# Side-chain swaps in a minibinder against a DUF2190 family protein

The target was a DUF2190 family protein from Veillonella caviae, possibly a single domain of it. Its site was made up of loops and neighbouring strands, with both hydrophobic and polar residues.

Target sequence: MQARFVNNGESVTMKADKNIAYGDLVKIGDELVGVAMMNILKGETGTVAIKGAFEVLKAKVALKAGQSVYFKAADGNVTATADDGPKLGITLQEAKADALTVVVKLVG

Starting binder, 87 residues: SEEIRRRRAEIEELRRRIEELRRLDPGYPASPSPEEEAREIEELERELEELKRIPERESAEANELIRLLKLLLQLYRFRREDLAAAQ

Predicted starting complex, target first:
């Protein structure tokens, strides 16, 4: 069997190992990052989106539209620096350095 | 519910404090002390933890408040980074 359809790949259900807030960026393994679609208490399961465009917290750095951004888990935001963590996605809009957020299309 | 209304009032007070800091902060010398800032950050983090416990059926209002708290915490992070870079 080469492949079987399961779903559209838009979200995953995961069990939280710590309290997760709605809108948190969440690592799924080493390379995948999603957005929590609900509060998820430690030990419970909840939905994490892995597709779509989201307004996310960003580091204090200017970003262009169409730019790759990376999830820095220590700060709970995205940066322009690939060494900071796994790629979250591509920006859909520019953001000034002092902007608190940027819109990102997830690489899902 | 009464819990969400109480939480909203606390967050609106914190929002006013942040707006005041933005308006008065053309330079960093007028900023609150590091100890005052640390207490405010701790208060925001505590409030965020409490909001995570709001039942799902009331989650729309809680999610709005969670978003506001995360923005306030990010603003404090930017201020701390600016102060560290100035040394």
């Amino acid at each position: 069997m080469q492949a079987r359809f399961v779903n559209n790949g838009e979200s995953v259900t995961m069990k939280a190992d710590k309290n997760i807030a709605y809108g948190d960026l969440v690592k799924i393994g080493d390379e995948l990052v999603g957005v929590a679609m609900m509060n998820i208490l430690k030990g419970e399961t909840g939905t994490v989106a892995i597709k779509g465009a989201f307004e996310v917290l960003k580091a204090k750095v200017a970003l262009k539209a169409g730019q790759s951004v990376y999830f820095k888990a220590a700060d709970g935001n995205v940066t322009a620096t690939a060494d900071d963590g796994p790629k979250l996605g591509i920006t859909l809009q520019e953001a000034k350095a002092d902007a608190l957020t940027v819109v990102v299309k997830l690489v899902g | 519910s009464e819990e969400i209304r109480r939480r909203r009032a606390e967050i609106e007070e914190l929002r006013r404090r942040i707006e005041e800091l933005r308006r008065l902060d053309p330079g960093y010398p007028a900023s609150p002390s590091p100890e005052e800032e640390a207490r405010e950050i701790e208060e925001l983090e505590r409030e965020l933890e409490e909001l995570k416990r709001i039942p799902e059926r009331e989650s729309a209002e809680a999610n709005e408040l969670i978003r506001l708290l995360k923005l306030l915490l990010q603003l404090y992070r930017f201020r701390r980074e600016d102060l560290a870079a100035a040394q």

All structures and effects were computed by structure prediction, and none was measured. Every swap was made in the binder, and each design was compared with the working design, the best up to that point.

## Design 1: R53I/L75A

Carrying R53I/L75A, the binder was predicted to attach much more firmly. In helix 2, Arg53 had only grazed target Asn19 and Leu41, whereas Ile53 packed against Leu41, a natural hydrophobic partner. In helix 3, Ala75 kept the contact Leu75 had made with target Leu100, which binder Arg22 now also reached. Either swap could have been responsible, and both entered the working design.

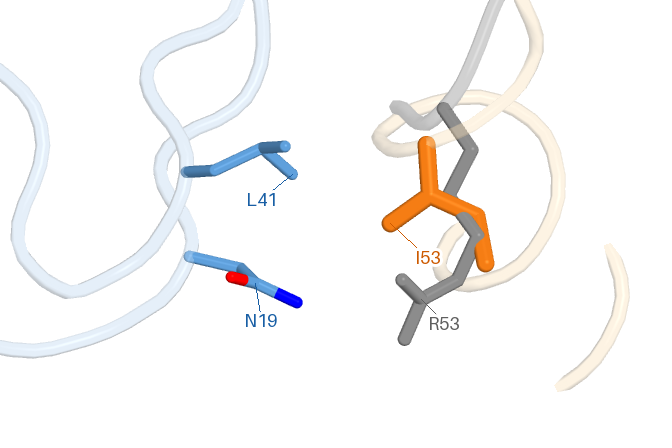
R53I beside target Asn19 and Leu41, with the old side chain gray, the new one orange and target residues blue. Here and below, any dashes link polar atoms that lie close in one sampled model; the text follows the consensus of the predictions, so the two can differ.

## Design 2: K52F/L71V

Variant K52F/L71V behaved in the model as a badly compromised binder. Lys52, in helix 2, had packed along target Asn19, Ile20 and Ala21 and hydrogen-bonded to Asn19 and Asn39. Phe52 touched more of the target but made neither bond, and binder Leu51 lost its own bond to Asn39. Val71, in helix 3, still met target Leu100. Extra packing apparently did not repay the lost polar contacts.

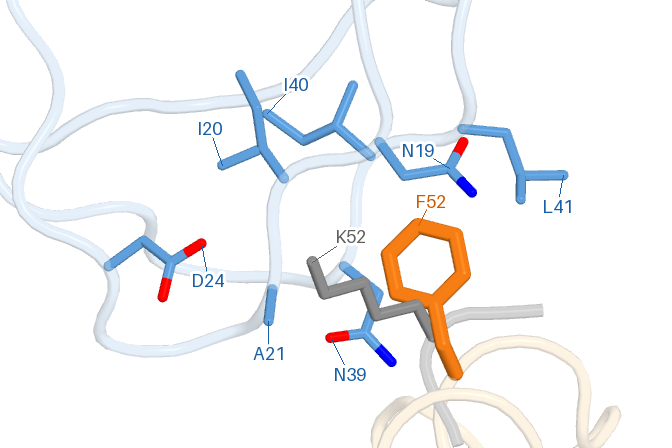
K52F with target Asn19, Ile20, Ala21, Asn39 and Leu41.

## Design 3: K52R/E58L

For predicted binding, K52R/E58L was strongly detrimental. The model could not place the binder reliably, so the new contacts were unknown. Arginine kept the charge of Lys52 but had a broader tip, which may have fitted poorly by target Asn19. Glu58, in the loop after helix 2, had made no lasting target contact.

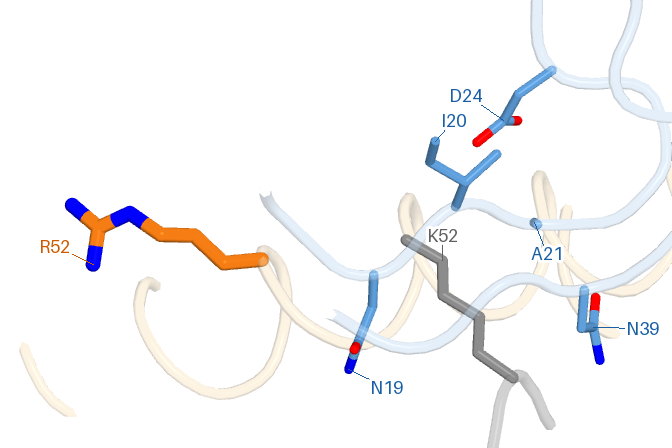
K52R laid onto the earlier design's pose, near target Asn19, Ala21 and Asn39.

## Design 4: I66Q/F78R

Expected affinity following I66Q/F78R turned out much lower, with no dependable binding arrangement. Both positions lay in helix 3. Ile66 had only skimmed the target, but Phe78 had rested against target Ala59, Lys60, Asp98 and Leu100. Replacing that ring with a positive charge near Lys60 was a plausible cause, though not an isolated one.

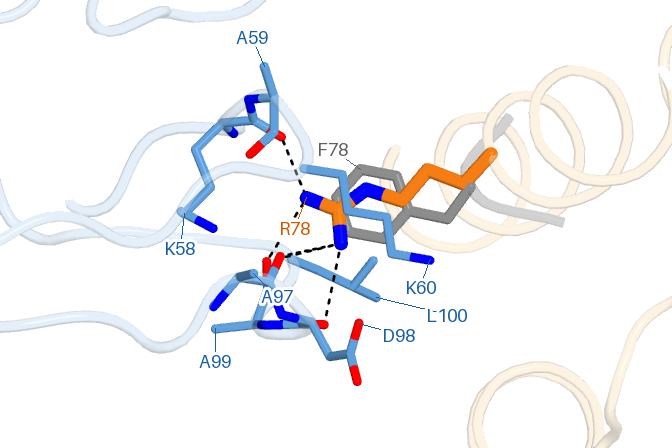
F78R with target Lys58, Ala59, Lys60, Asp98 and Leu100.

## Design 5: R77L/D82L

With R77L/D82L, the binder was expected to attach less firmly. Leu77, in helix 3, still packed on target Asp75 but could not reproduce the hydrogen bond from Arg77 to its backbone. Further along, Leu82 gave up the salt bridge between Asp82 and target Lys60. These charged target residues seemed to prefer polar partners.

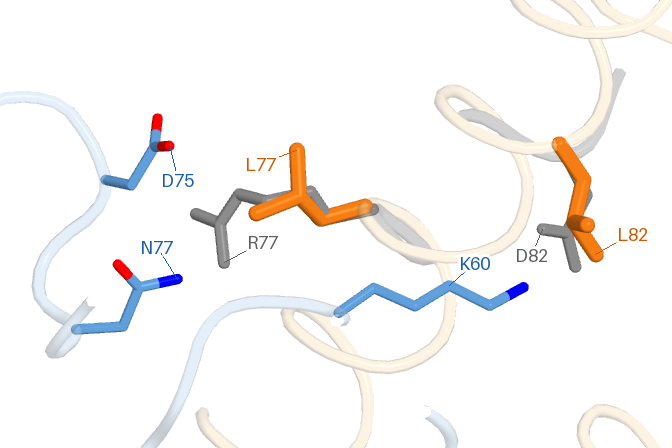
R77L/D82L with target Lys60, Asp75 and Asn77.

## Design 6: E47R/Q74N

Variant E47R/Q74N was modelled as an improved binder. Position 47, in helix 2, had no consistent target contact before or after. In helix 3, Gln74 had packed on target Leu57 and Leu100 and bonded to the Lys58 backbone. The shorter Asn74 traded its Leu100 packing for a bond to that residue's backbone, suggesting a better-placed amide. Binder Arg77 also gained a salt bridge to target Asp75. Both swaps were carried forward.

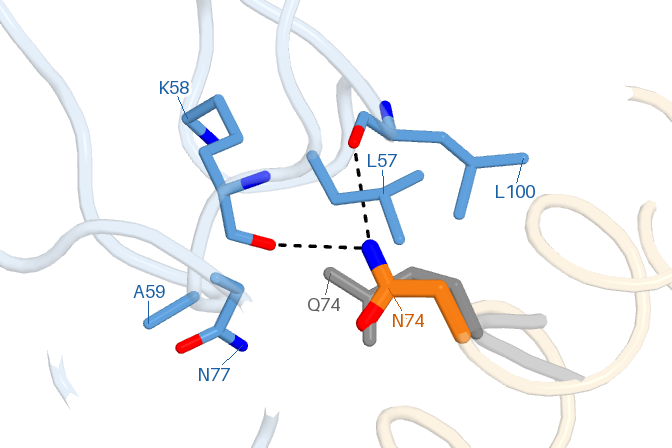
Q74N with target Leu57, Lys58 and Leu100.

## Design 7: I66Q/N74Q

As far as computed binding went, I66Q/N74Q was detrimental. Gln66 added a hydrogen bond to target Asn39. Restoring Gln74 removed the bond to the target Leu100 backbone, and binder Phe78 lost touch with target Lys58. This fitted a preference for asparagine at 74, although I66Q may have contributed.

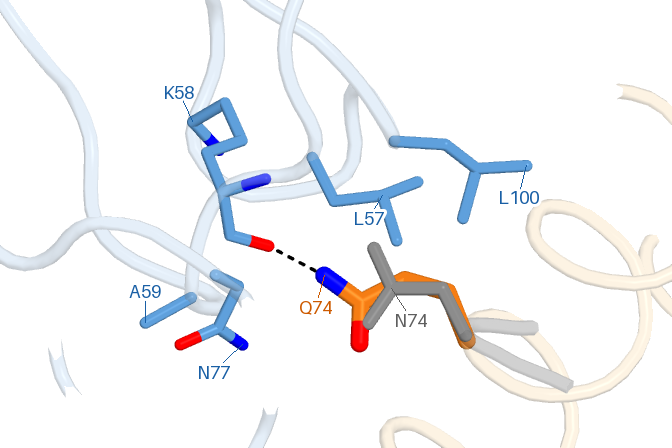
N74Q with target Leu57, Lys58 and Leu100.

## Design 8: I66Q/L71V

Predicted affinity following I66Q/L71V was lower. Like Ile66, Gln66 only brushed target Ala21, Tyr22 and Asn39, while Val71 retained the packing on target Leu100. The contacts did not explain the decline.

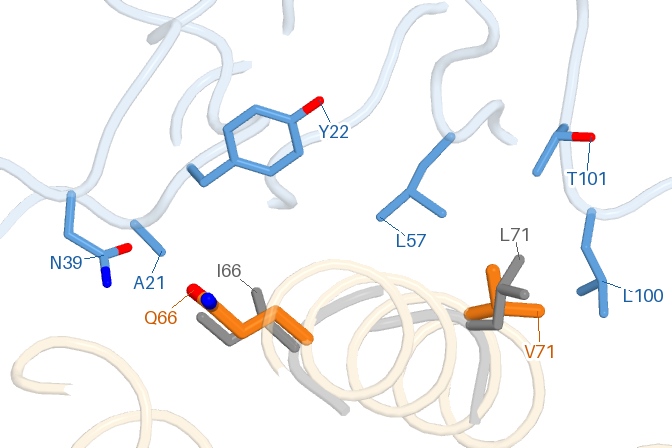
I66Q/L71V with target Ala21, Tyr22, Asn39 and Leu100.

## Design 9: K52F/I66Q

Carrying K52F/I66Q, the binder was predicted to hold less firmly. Phe52 again spread over the target without the bonds Lys52 had made to Asn19 and Asn39. Binder Leu51 lost its bond to Asn39, and Ile53 came off target Leu41. Gln66 remained peripheral. The same losses had appeared in design 2, suggesting that the ring disturbed the end of helix 2.

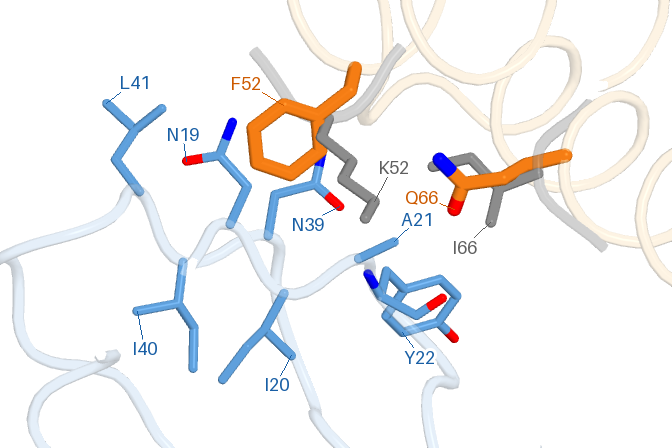
K52F/I66Q with target Asn19, Ala21, Tyr22, Asn39 and Leu41.

## Design 10: K52E/R77K

Variant K52E/R77K was computed to be a severely compromised binder, and its position on the target was uncertain. Glu52 reversed the charge and could not donate a side-chain hydrogen bond to the target Asn19 backbone. Lys77 stayed positive but lacked the guanidinium group Arg77 had offered target Asp75. Either change could have mattered.

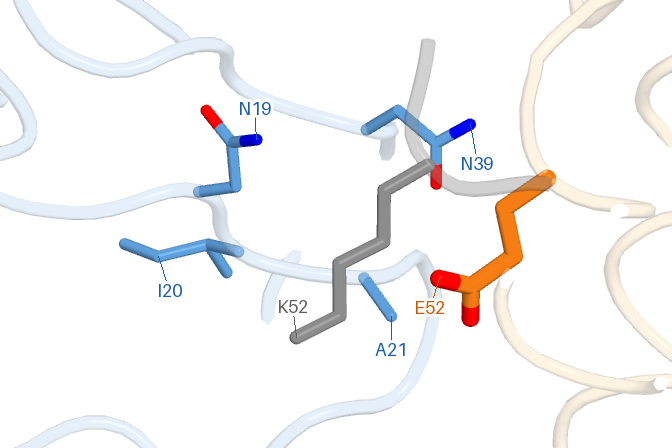
K52E laid onto the earlier design's pose, near target Asn19, Ala21 and Asn39.

## Design 11: R22Y/I66W

In the prediction, R22Y/I66W was highly detrimental to binding. Tyr22, in binder helix 1, kept the bond from Arg22 to the target Asp98 backbone and added one to Leu100. Trp66 packed on target Ala21 and bonded to the backbone of target Tyr22. However, binder Leu51 lost its bond to target Asn39, and Lys52 lost contacts with target Asn19 and Ile20. The bulky rings may have made local gains by displacing helix 2.

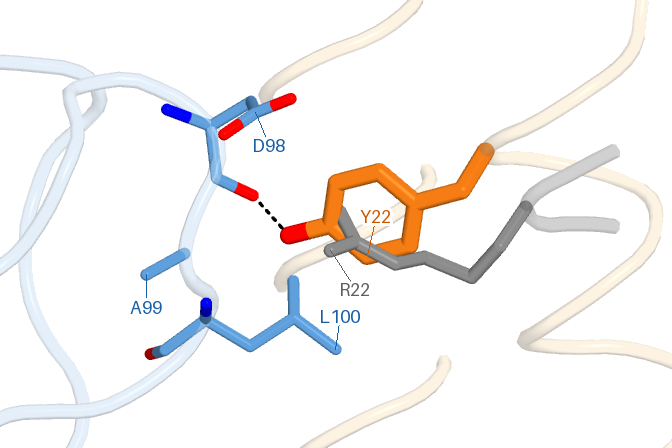
R22Y with target Asp98, Ala99 and Leu100.

## Design 12: E58N/L71V

Modelled affinity following E58N/L71V turned out higher. Asn58 only grazed target Tyr22 and Met37, and Val71 stayed on target Leu100. The notable change was at binder Arg57, which formed a backbone-to-backbone bond with target Asn39 and further bonds to the Asn39 and Thr45 backbones. Lys52 gave up its Asn19 bond and Ile20 packing.

Since L71V had also appeared in two weaker designs, E58N may have helped by reshaping the loop, but it was never tested alone. Both swaps joined the working design.

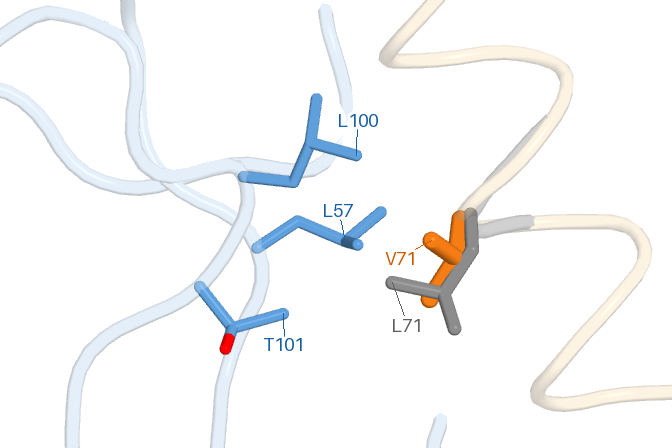
L71V with target Leu57, Leu100 and Thr101.

## Design 13: R67Y/F78R

With R67Y/F78R, the binder was expected to attach far less firmly. Tyr67, in helix 3, hydrogen-bonded to target Glu55, which Arg67 had scarcely reached. Arg78 bonded to the backbones of target Lys58, Ala97, Asp98 and Ala99, but lost the packing Phe78 had made on Leu100 and brought a like charge close to Lys58. Binder Arg57 also lost bonds. New hydrogen bonds seemed a poor substitute for the aromatic ring.

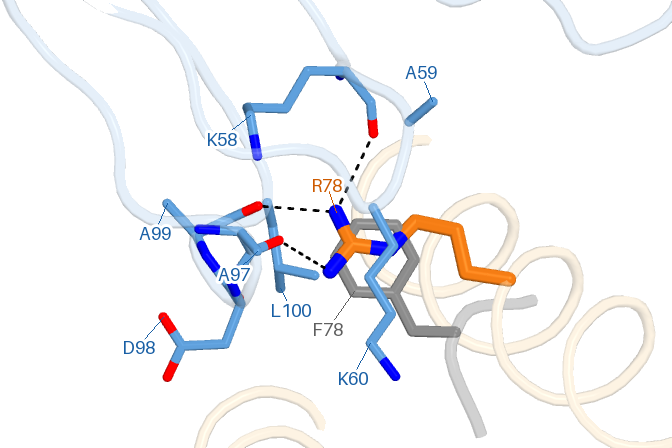
F78R with target Lys58, Lys60, Ala97, Asp98, Ala99 and Leu100.

## Design 14: R57F/I66Q

Variant R57F/I66Q behaved in the model as a much poorer binder. Phe57 made no stable target contact, so the loop's bonds to target Asn39 and Thr45 disappeared. Gln66 again hardly met the target. Phenylalanine has no side-chain donor for backbone carbonyls, which probably contributed, although every design containing I66Q had fared worse.

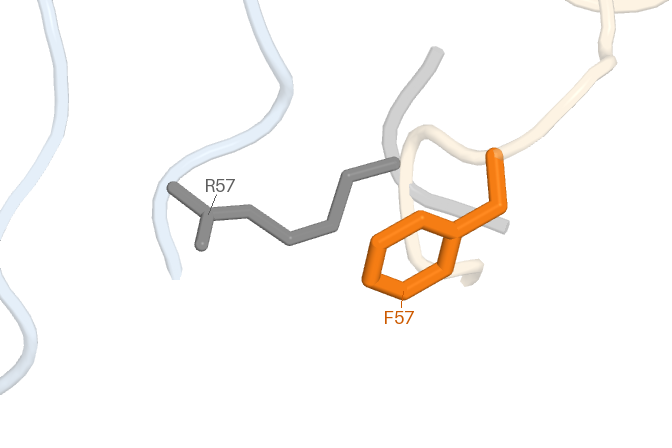
R57F with the old binder laid onto the new pose and no target residue close enough to be drawn.

## Design 15: R77L/F78R

For computed binding, R77L/F78R was strongly detrimental. Leu77 left target Asp75 altogether, and Arg78 again exchanged ring packing for backbone bonds and a like charge near target Lys58. Binder Leu51, Lys52 and Arg57 all lost bonds to target Asn39, suggesting that changes in helix 3 had shifted the whole binder.

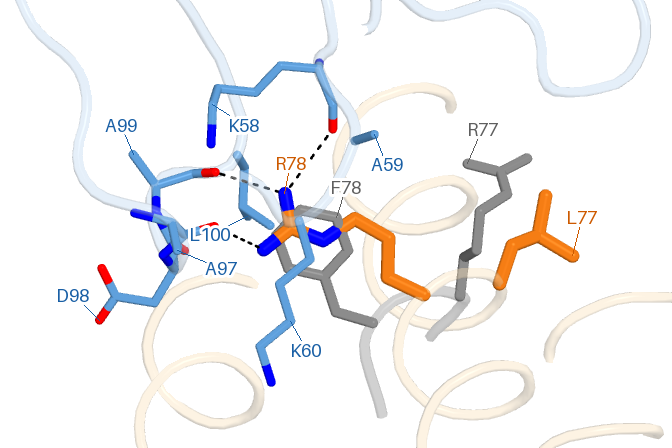
R77L/F78R with target Lys58, Lys60, Asp98 and Leu100.

## Design 16: I54L/R77P

Expected affinity following I54L/R77P was much lower, and no trustworthy arrangement emerged. Ile54, in the loop, had made only glancing contact with target Asn39. Proline removed the side chain that had bonded to target Asp75 and, lacking a backbone NH, may also have distorted helix 3.

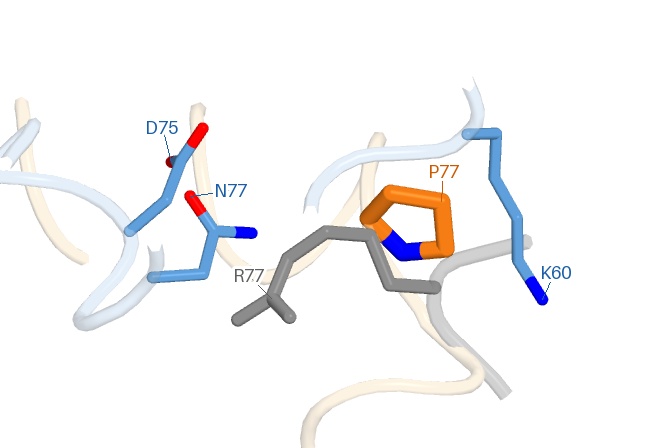
R77P with target Lys60, Asp75 and Asn77.

## Design 17: R57S/R77H

Carrying R57S/R77H, the binder was predicted to attach less firmly. Ser57 made none of the bonds Arg57 had formed with target Asn39 and Thr45, and His77 only skimmed target Asp75 and Asn77. Both replacements were polar, so reach and positive charge probably mattered beyond polarity alone.

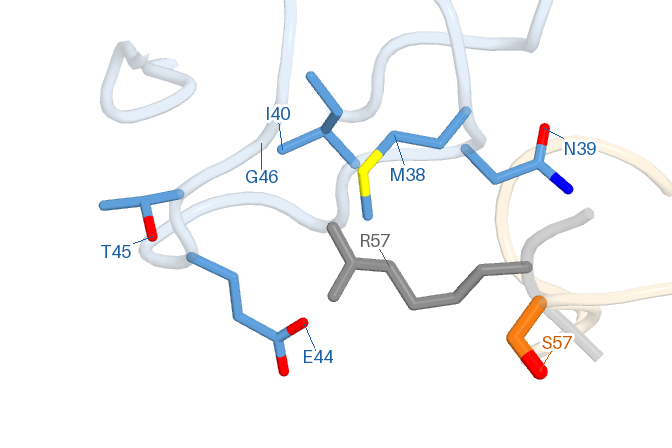
R57S with target Asn39, Glu44 and Thr45.

## Design 18: V71K/F78D

Variant V71K/F78D was modelled as a heavily compromised binder. Lys71 packed on target Leu100 and Thr101, but Asp78 touched only target Lys60, leaving most of the ring's former surface uncovered. Binder Leu51 and Lys52 lost their bonds to target Asn39. Alongside the F78R designs, this suggested that neither charge could replace the packing at 78.

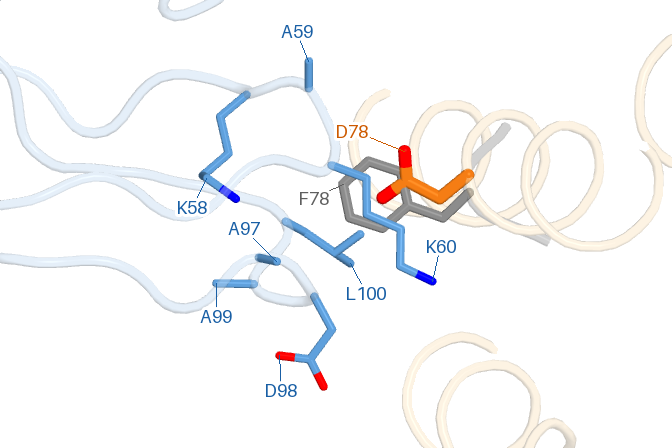
F78D with target Lys58, Ala59, Lys60, Asp98 and Leu100.

## Design 19: K70M/F78V

As far as predicted binding went, K70M/F78V was highly detrimental, and the binder could not be placed with confidence. Lys70, in helix 3, had formed a salt bridge with target Asp24 and bonded to the target Tyr22 backbone, and methionine could replace neither interaction. Val78 was hydrophobic but perhaps too small to fill the ring's space. The two effects could not be separated.

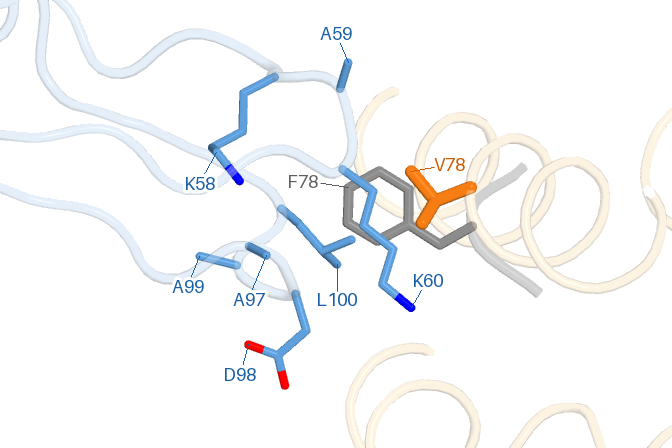
F78V with target Lys58, Ala59, Lys60, Asp98 and Leu100.

## What the predictions favored

Design 12 was the best overall, with a confidently modelled interface and much stronger predicted binding than the start. It carried E47R/R53I/E58N/L71V/Q74N/L75A.

Final sequence: SEEIRRRRAEIEELRRRIEELRRLDPGYPASPSPEEEAREIEELERRLEELKIIPERNSAEANELIRLLKVLLNAYRFRREDLAAAQ

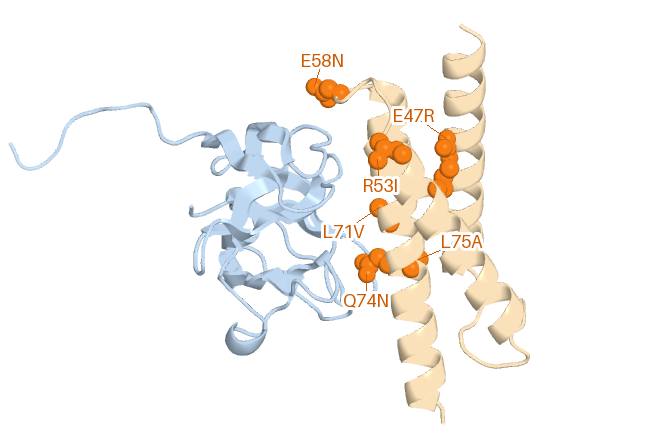
The final complex, with the target pale blue, the binder pale orange and side chains that differ from the start as orange spheres.

Because swaps came in pairs, preferences at single positions remained inferences. Along helix 3, the predictions favored an aromatic Phe78 between target Lys58–Lys60 and Asp98–Leu100, with compact hydrophobic Val71 and Ala75 against Leu100. The short amide of Asn74 suited the target Lys58 and Leu100 backbones. Charged residues flanked this patch: binder Lys70 met target Asp24, Arg77 met Asp75, and Asp82 met Lys60.

Around target Asn39, the predictions favored backbone bonds from binder Leu51, Lys52 and Arg57. The long arginine side chain also reached target Thr45, while hydrophobic Ile53 covered target Leu41.

The predictions argued against charged or small residues at binder position 78, against replacing Lys52, Arg57 or Arg77, and against glutamine or tryptophan at 66. Extra contacts were no guarantee of improvement, particularly when the bonds to target Asn39 were lost along the way.